# An antibody Fv against elongation factor 1-beta

The binder covers a surface made largely of β-strands on elongation factor 1-beta from Methanosarcina acetivorans, including both ends of the target chain and nearby acidic loops.

Target sequence: MGDVAAKIKIMPESIETDLAELKEKIKAVIPAKADLHGDIVEEPIAFGLKALIVTLIVNDEEGGTEPAEEAFAKVSGVENVQVLEAYRI

Starting Fv: VH: QVQLVQSGAEVKKPGASVKVSCKASGYDFTIYNINWMRQAPGQGLEWMGWISPRRDKTTYADKFQGRVTFTLDTSISTAYMELSRLRSDDTAVYYCARLNIDSDPGPYWGQGTLVTVSS VL: DVVMTQSPLSLPVTLGQPASISCRSSQSVVYDGTVNFLHWYLQKPGQSPQLLIYLASNRASGVPDRFSGSGSGTDFTLKISRVEAEDVGVYYCMQDVEDPFTFGQGTKLEIK

The two are predicted to dock like this:
Amino acid sequence: MGDVAAKIKIMPESIETDLAELKEKIKAVIPAKADLHGDIVEEPIAFGLKALIVTLIVNDEEGGTEPAEEAFAKVSGVENVQVLEAYRI
Amino acid sequence: QVQLVQSGAEVKKPGASVKVSCKASGYDFTIYNINWMRQAPGQGLEWMGWISPRRDKTTYADKFQGRVTFTLDTSISTAYMELSRLRSDDTAVYYCARLNIDSDPGPYWGQGTLVTVSS
Amino acid sequence: DVVMTQSPLSLPVTLGQPASISCRSSQSVVYDGTVNFLHWYLQKPGQSPQLLIYLASNRASGVPDRFSGSGSGTDFTLKISRVEAEDVGVYYCMQDVEDPFTFGQGTKLEIK
């Protein structure tokens, strides 16, 4: 199986979470085997609340999305991590 | 304005080889695989394999293993498919495609290259 | 290999009437337990294939809302709520959950 791009939604803990700071923390914990595709995007969810959308290129033979999901979930300021979409590269 | 432009139609004799080019533009060629498909006249689509500029790796469908070679020239954003020991049932339209499927961007298919194998 | 089986292979339809195409895979096309790597293409006469539906149910950009896809796992359906003249062509389902990528045999849609 070849590479897969996965869109991962990261929900911050509150509307007061500093998203610029959160983006830098997220970038810092991206696993060595995963590659960030494009920029981390802010997506409005509800009044005042924005999620971060991280697109990673992963390979199932190298652990898939699970290492990134686990790393992101441990970052201070993160409420929830969810894989939204995936597609072959 | 992603575009894949293929080389022109070819007529070959049995036993010969053919090399089809696929020039990509409008995106970073080094990110996405190029897939090759073919379609015999009046028939369905058949996947031949892919080449990954990102992984420097190829995969061929078993049917073509040993007869097909995919190569890249990243300096001109071009992929190549070479099929050897041609026979009449290799007559088909050959497509290259960037098949990454999402709402934006892609997929993108070349216009197709007719290869006719006749004696 | 994942075998993709379409039904029907020939589909004559009266303008304005609905159409439905079935696609079955010999094994699951689900990636990571949740994402169906099943796609629908239309190849109009003389053209390259064009994507209609991706990941089983999502319409590609520019595709009219009369096209819809449904299903999961191994059993998928493409529906056209009201067939128009421009819908003529051959419809293919395709999986890319594993190599080799495989297409259904095609369903030729024609206006009666």

All structures and outcomes here are computed predictions, not measurements. Binder residues carry VH or VL and are numbered sequentially along each chain; unprefixed residues are the target's. Each variant is built on and compared with the reference, the best design so far.

## The C-terminal strand and its neighbours

Q: Is VL V35I + VL F101Y positive, negative or null for predicted affinity?

A: Positive, and it becomes the reference. In CDR-L1, VL V35 only grazes A86, whereas the longer isoleucine packs against E85 and A86. In CDR-L3, tyrosine keeps phenylalanine's contact with R88. Fuller coverage of the strand may explain the gain, though neither substitution is tested alone.

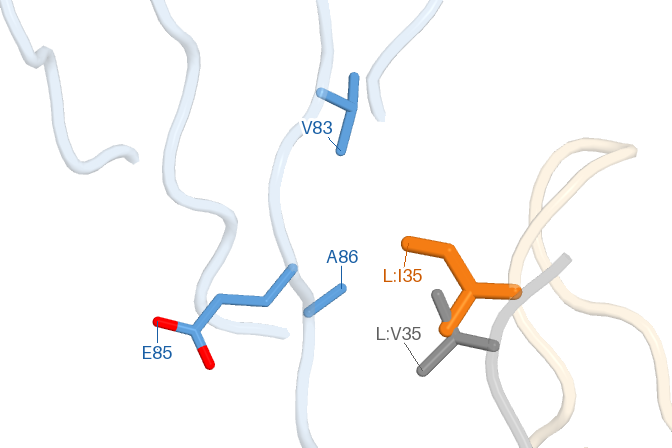
VL V35I beside V83, E85 and A86, with the old side chain gray, the new one orange and target residues blue. In every panel, a dashed line is a polar contact in that particular model; the text goes by what most predictions agree on, which may be fewer bonds.

Q: Say we introduce VH R54I + VL E98I + VL D99I. Gain, loss or no real change?

A: A large predicted loss, with no reliable binding pose. VH R54 in CDR-H2 forms salt bridges with D3 and D35, which isoleucine cannot do. That probably matters more than the two acidic CDR-L3 residues, which only brush the target.

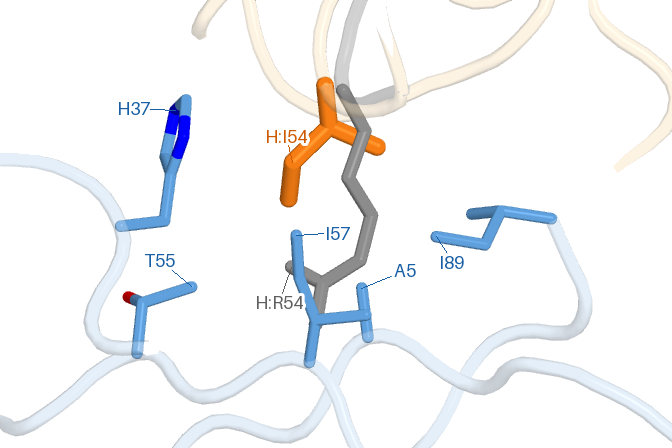
VH R54I near A5, H37, T55, I57 and I89, with the old binder laid onto the new pose.

Q: Would skipping VH D102F + VL F37S mean missing a better binder?

A: No, predicted binding falls sharply. The new CDR-H3 phenylalanine reaches A5, H37, T55 and Y87, where aspartate only skims Y87. Serine, however, gives up the packing of VL F37 against V4, A86 and R88, and VL Y101 also leaves R88. These losses may outweigh the added contacts.

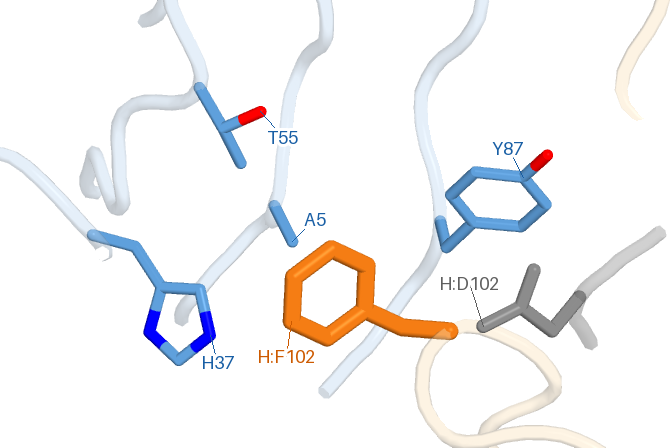
VH D102F with A5, H37, T55 and Y87.

Q: Is VH N100G + VH S103D + VL D32S an upgrade or a downgrade?

A: A predicted upgrade, and all three carry forward. VL S32 keeps aspartate's hydrogen bond to the helix residue T65 without placing a negative charge near E69, plausibly easing repulsion. VH position 100 makes only glancing contact before and after, and VH position 103 makes no stable contact.

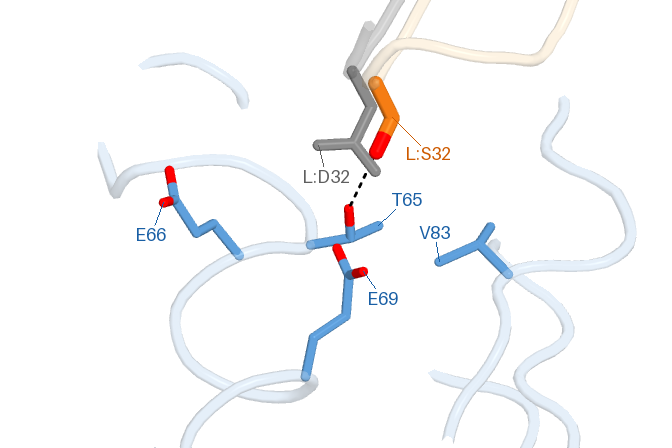
VL D32S with T65, E66, E69 and V83.

## Around R88 and the acidic patch

Q: How does VH I101L + VL F37L + VL Y101L rate: positive, negative or null?

A: Negative for predicted affinity, most likely. VH L101 preserves the packing against Y87, but both VL leucines make only light contact where the rings lie against R88. Flat aromatic faces may suit that arginine better.

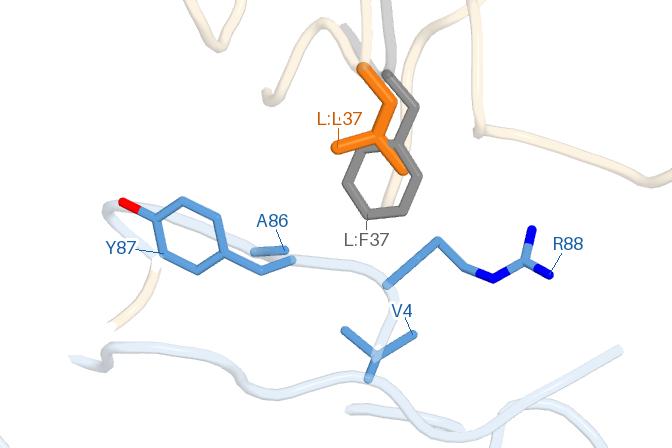
VL F37L with V4, A86, Y87 and R88.

Q: Suppose we make VH G100E + VL F37I. Does binding gain, lose or hold?

A: It loses heavily in the prediction, and the complex cannot be placed confidently. Glutamate adds bulk and charge where glycine sits near R88, while isoleucine removes the ring spanning V4, A86 and R88. This variant cannot separate the two effects.

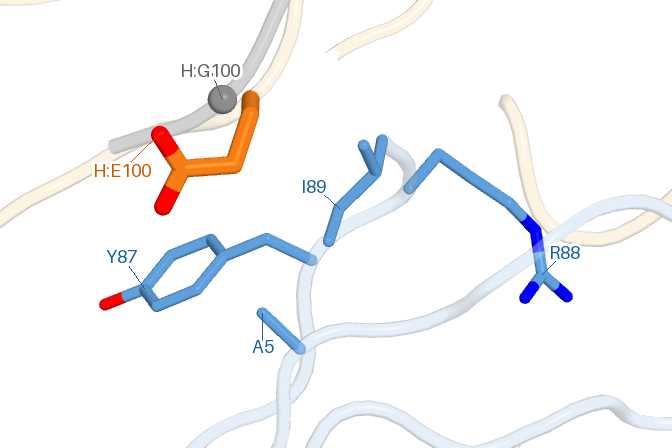
VH G100E with A5, Y87, R88 and I89.

Q: If VH W50F + VH R54I + VH R55Q leaves the panel, is a better binder lost?

A: No, it is predicted to be far worse, with no dependable pose. VH W50 merely brushes M1 and G2, but VH R54 pairs with D35 and VH R55 with D3. Removing both positive charges from this acidic patch is the likeliest cause.

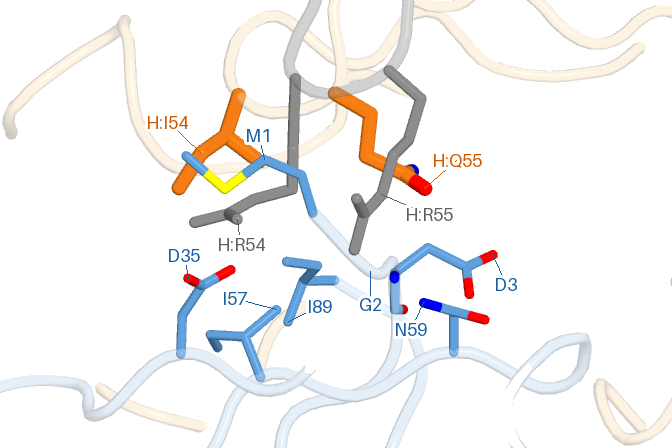
VH R54I + VH R55Q with nearby residues including D3, D35, I57 and N59.

Q: Does VH R55H + VH K57F upgrade or downgrade binding?

A: A large predicted downgrade. Histidine replaces the salt bridge to D3 with a hydrogen bond, and phenylalanine loses lysine's light contact with M1 and E61. VH R54 also loses its bridge to D35. CDR-H2 again appears to need its positive charge.

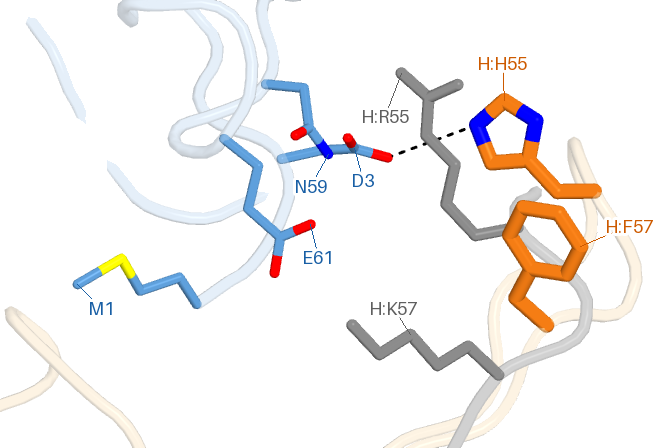
VH R55H + VH K57F with M1, D3, N59 and E61.

## The light chain along the strand

Q: Is VL F37Y + VL L55I positive, negative or null?

A: Strongly negative for predicted affinity. Tyrosine keeps phenylalanine's contacts and adds Y87, while isoleucine in CDR-L2 gives up leucine's packing against E85. Across the interface, VH R54 loses D35 and I57, so the pair may shift how the whole Fv sits.

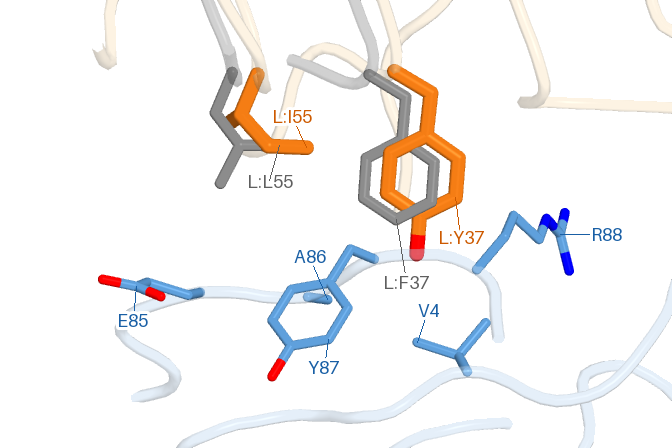
VL F37Y + VL L55I with V4, E85, A86, Y87 and R88.

Q: Say we build VL Y31V + VL I35N + VL Y101W. Gain, loss or no real change?

A: A large predicted loss, leaving the pose uncertain. VL Y31 packs against V4 and A86 and hydrogen-bonds to D60, a bond valine's side chain cannot make. Asparagine puts a polar group where isoleucine meets V83 and E85, and tryptophan enlarges the ring at R88. Any of these could contribute.

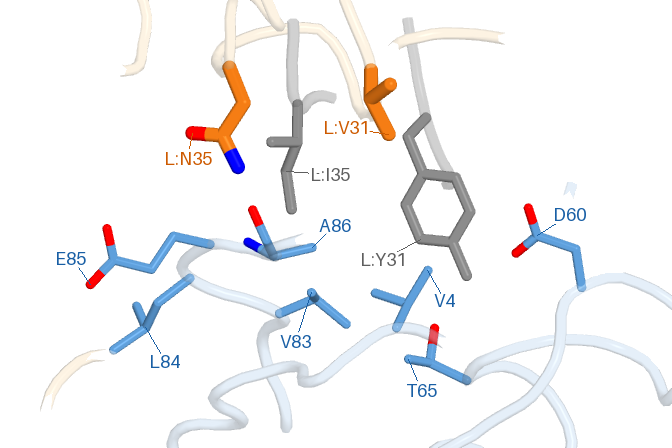
VL Y31V + VL I35N with nearby residues including V4, D60, V83, E85 and A86.

Q: Would omitting VL T34F + VL L55I mean missing a better binder?

A: No, predicted binding is about the same. Phenylalanine reaches V83 and L84, where threonine has no lasting contact, but VL I55 lets go of E85 and VL Y31 loses its bond to D60. Gains and losses may cancel.

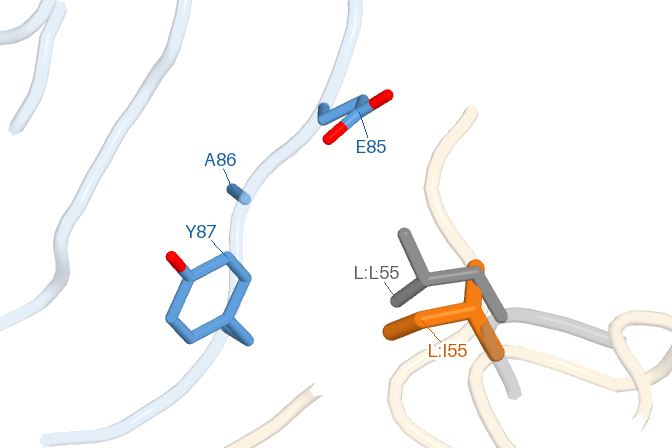
VL L55I with E85, A86 and Y87.

Q: Is VL F37L + VL V97A an upgrade or a downgrade?

A: Neither; the prediction is a sideways move. Leucine touches the strand more lightly than phenylalanine, perhaps offset by a new backbone bond between VH G100 and R88. Alanine retains valine's backbone hydrogen bond to R88, which needs no particular side chain.

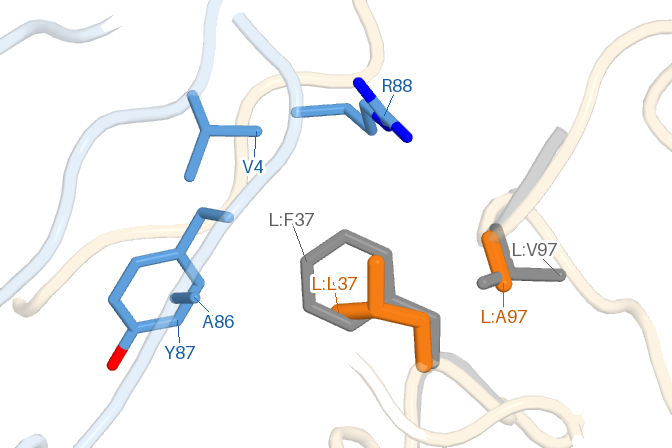
VL F37L + VL V97A with V4, A86, Y87 and R88.

## The sheet face around Y87

Q: How does VH W50T + VH D103F rate for affinity?

A: Negative, as modelled. Threonine packs against M1, which tryptophan only grazes, and phenylalanine reaches A5, K7 and T55 from a previously unengaged position. Meanwhile the VH R55 bridge to D3 disappears, as does packing of VH I101 against Y87 and VL L55 against E85. Those contacts seem to be worth more.

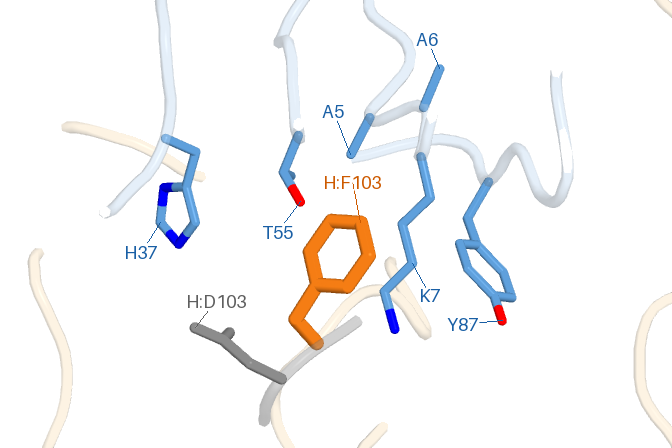
VH D103F with nearby residues including A5, K7, T55 and Y87.

Q: Suppose we introduce VH Y32M + VH R54W + VL I35Y. Does binding gain, lose or hold?

A: It is predicted to lose greatly, and no convincing pose emerges. The substitutions remove the CDR-H1 ring against I89 and the charge paired with D35, and add bulk beside V83 and E85. The result fits the other replacements of VH R54 without isolating it.

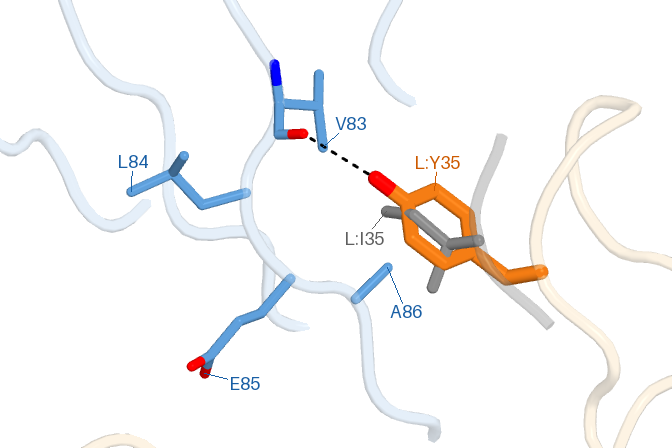
VL I35Y with V83, L84, E85 and A86.

Q: Would passing over VL F37E + VL Y101E cost us a better binder?

A: No, expected binding is far weaker. Both rings pack against R88, and neither glutamate forms a salt bridge in their place. On this acidic target, packing around the arginine seems more useful than opposite charge.

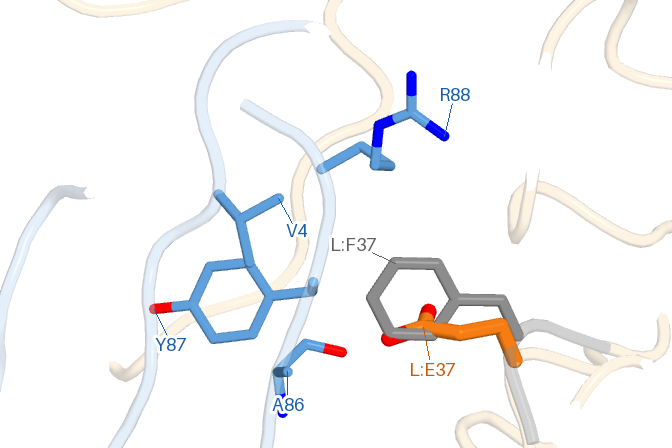
VL F37E with V4, A86, Y87 and R88.

Q: Does VH I101G + VL F37I upgrade or downgrade binding?

A: Neither, in the prediction. Glycine barely reaches Y87, and isoleucine keeps only a light touch on A86, so the thinner packing does not explain the even result. Tolerance of VL F37I here points to VH G100E as the likelier problem in their earlier pairing.

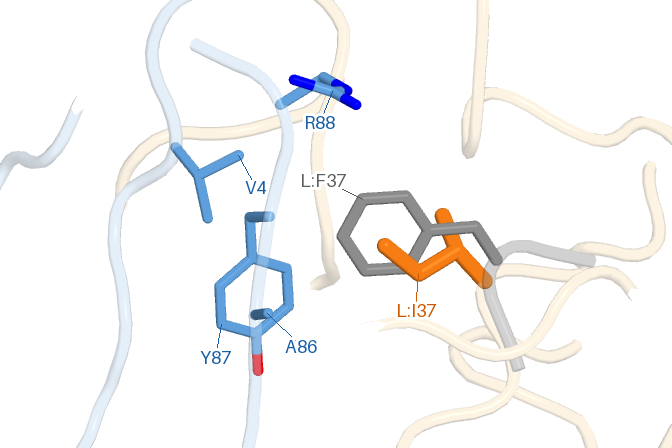
VL F37I with V4, A86, Y87 and R88.

Q: Is VH I101L + VL F37L positive, negative or null?

A: Positive for predicted affinity, and it becomes the reference. VH L101 packs against Y87 as isoleucine does, and VL L37 makes less contact than phenylalanine, so the contacts leave the gain unexplained. The same pair with VL Y101L is probably worse than their shared reference, which argues for keeping that tyrosine against R88.

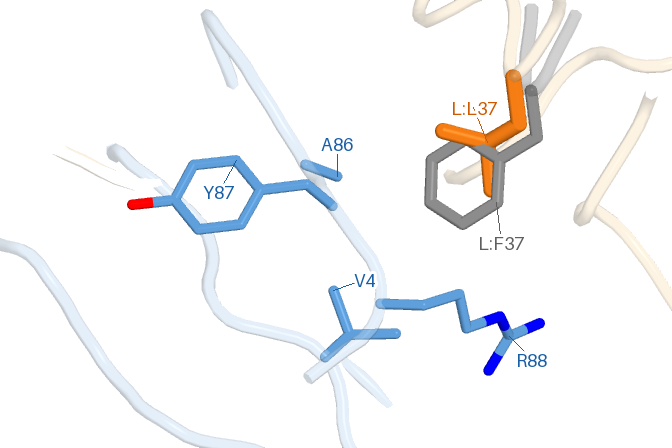
VL F37L with V4, A86, Y87 and R88.

## The whole interface

The best design carries VH N100G + VH I101L + VH S103D + VL D32S + VL V35I + VL F37L + VL F101Y. It is predicted to bind far better than the start, with a confidently modelled interface.

Final Fv: VH: QVQLVQSGAEVKKPGASVKVSCKASGYDFTIYNINWMRQAPGQGLEWMGWISPRRDKTTYADKFQGRVTFTLDTSISTAYMELSRLRSDDTAVYYCARLGLDDDPGPYWGQGTLVTVSS VL: DVVMTQSPLSLPVTLGQPASISCRSSQSVVYSGTINLLHWYLQKPGQSPQLLIYLASNRASGVPDRFSGSGSGTDFTLKISRVEAEDVGVYYCMQDVEDPYTFGQGTKLEIK

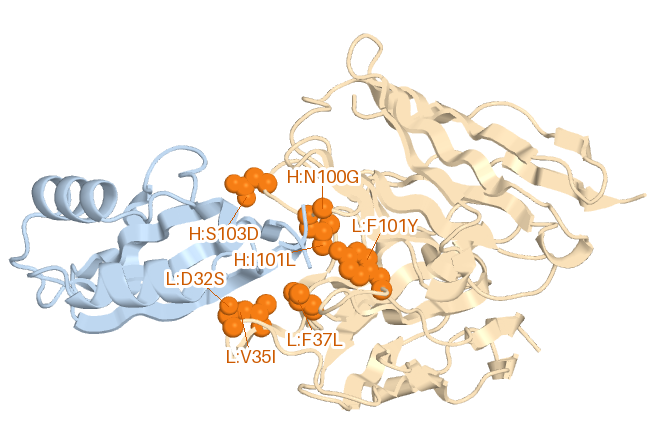
The final complex, with the target pale blue, the binder pale orange and side chains that differ from the start as orange spheres.

The predictions favor positive charge in CDR-H2, with VH R54, VH R55 and VH K57 facing D3, D35 and E61. Along the C-terminal strand they favor aliphatic packing: VL I35 over V83 to A86, VL L55 against E85 and VH L101 against Y87. Aromatic rings suit VL Y31 near V4 and D60, VL Y101 against R88 and VH Y32 against I89, while VL D96 and VL V97 hold R88 through backbone hydrogen bonds. A small, neutral hydrogen-bonding residue suits VL position 32.

VL position 37 accepts phenylalanine, leucine or isoleucine, depending on the accompanying substitutions, whereas variants with serine, glutamate or tyrosine there fare far worse. The predictions also argue against stripping charge from CDR-H2, placing acids beside E69 or around R88, and adding bulky CDR-H3 groups at the expense of existing contacts.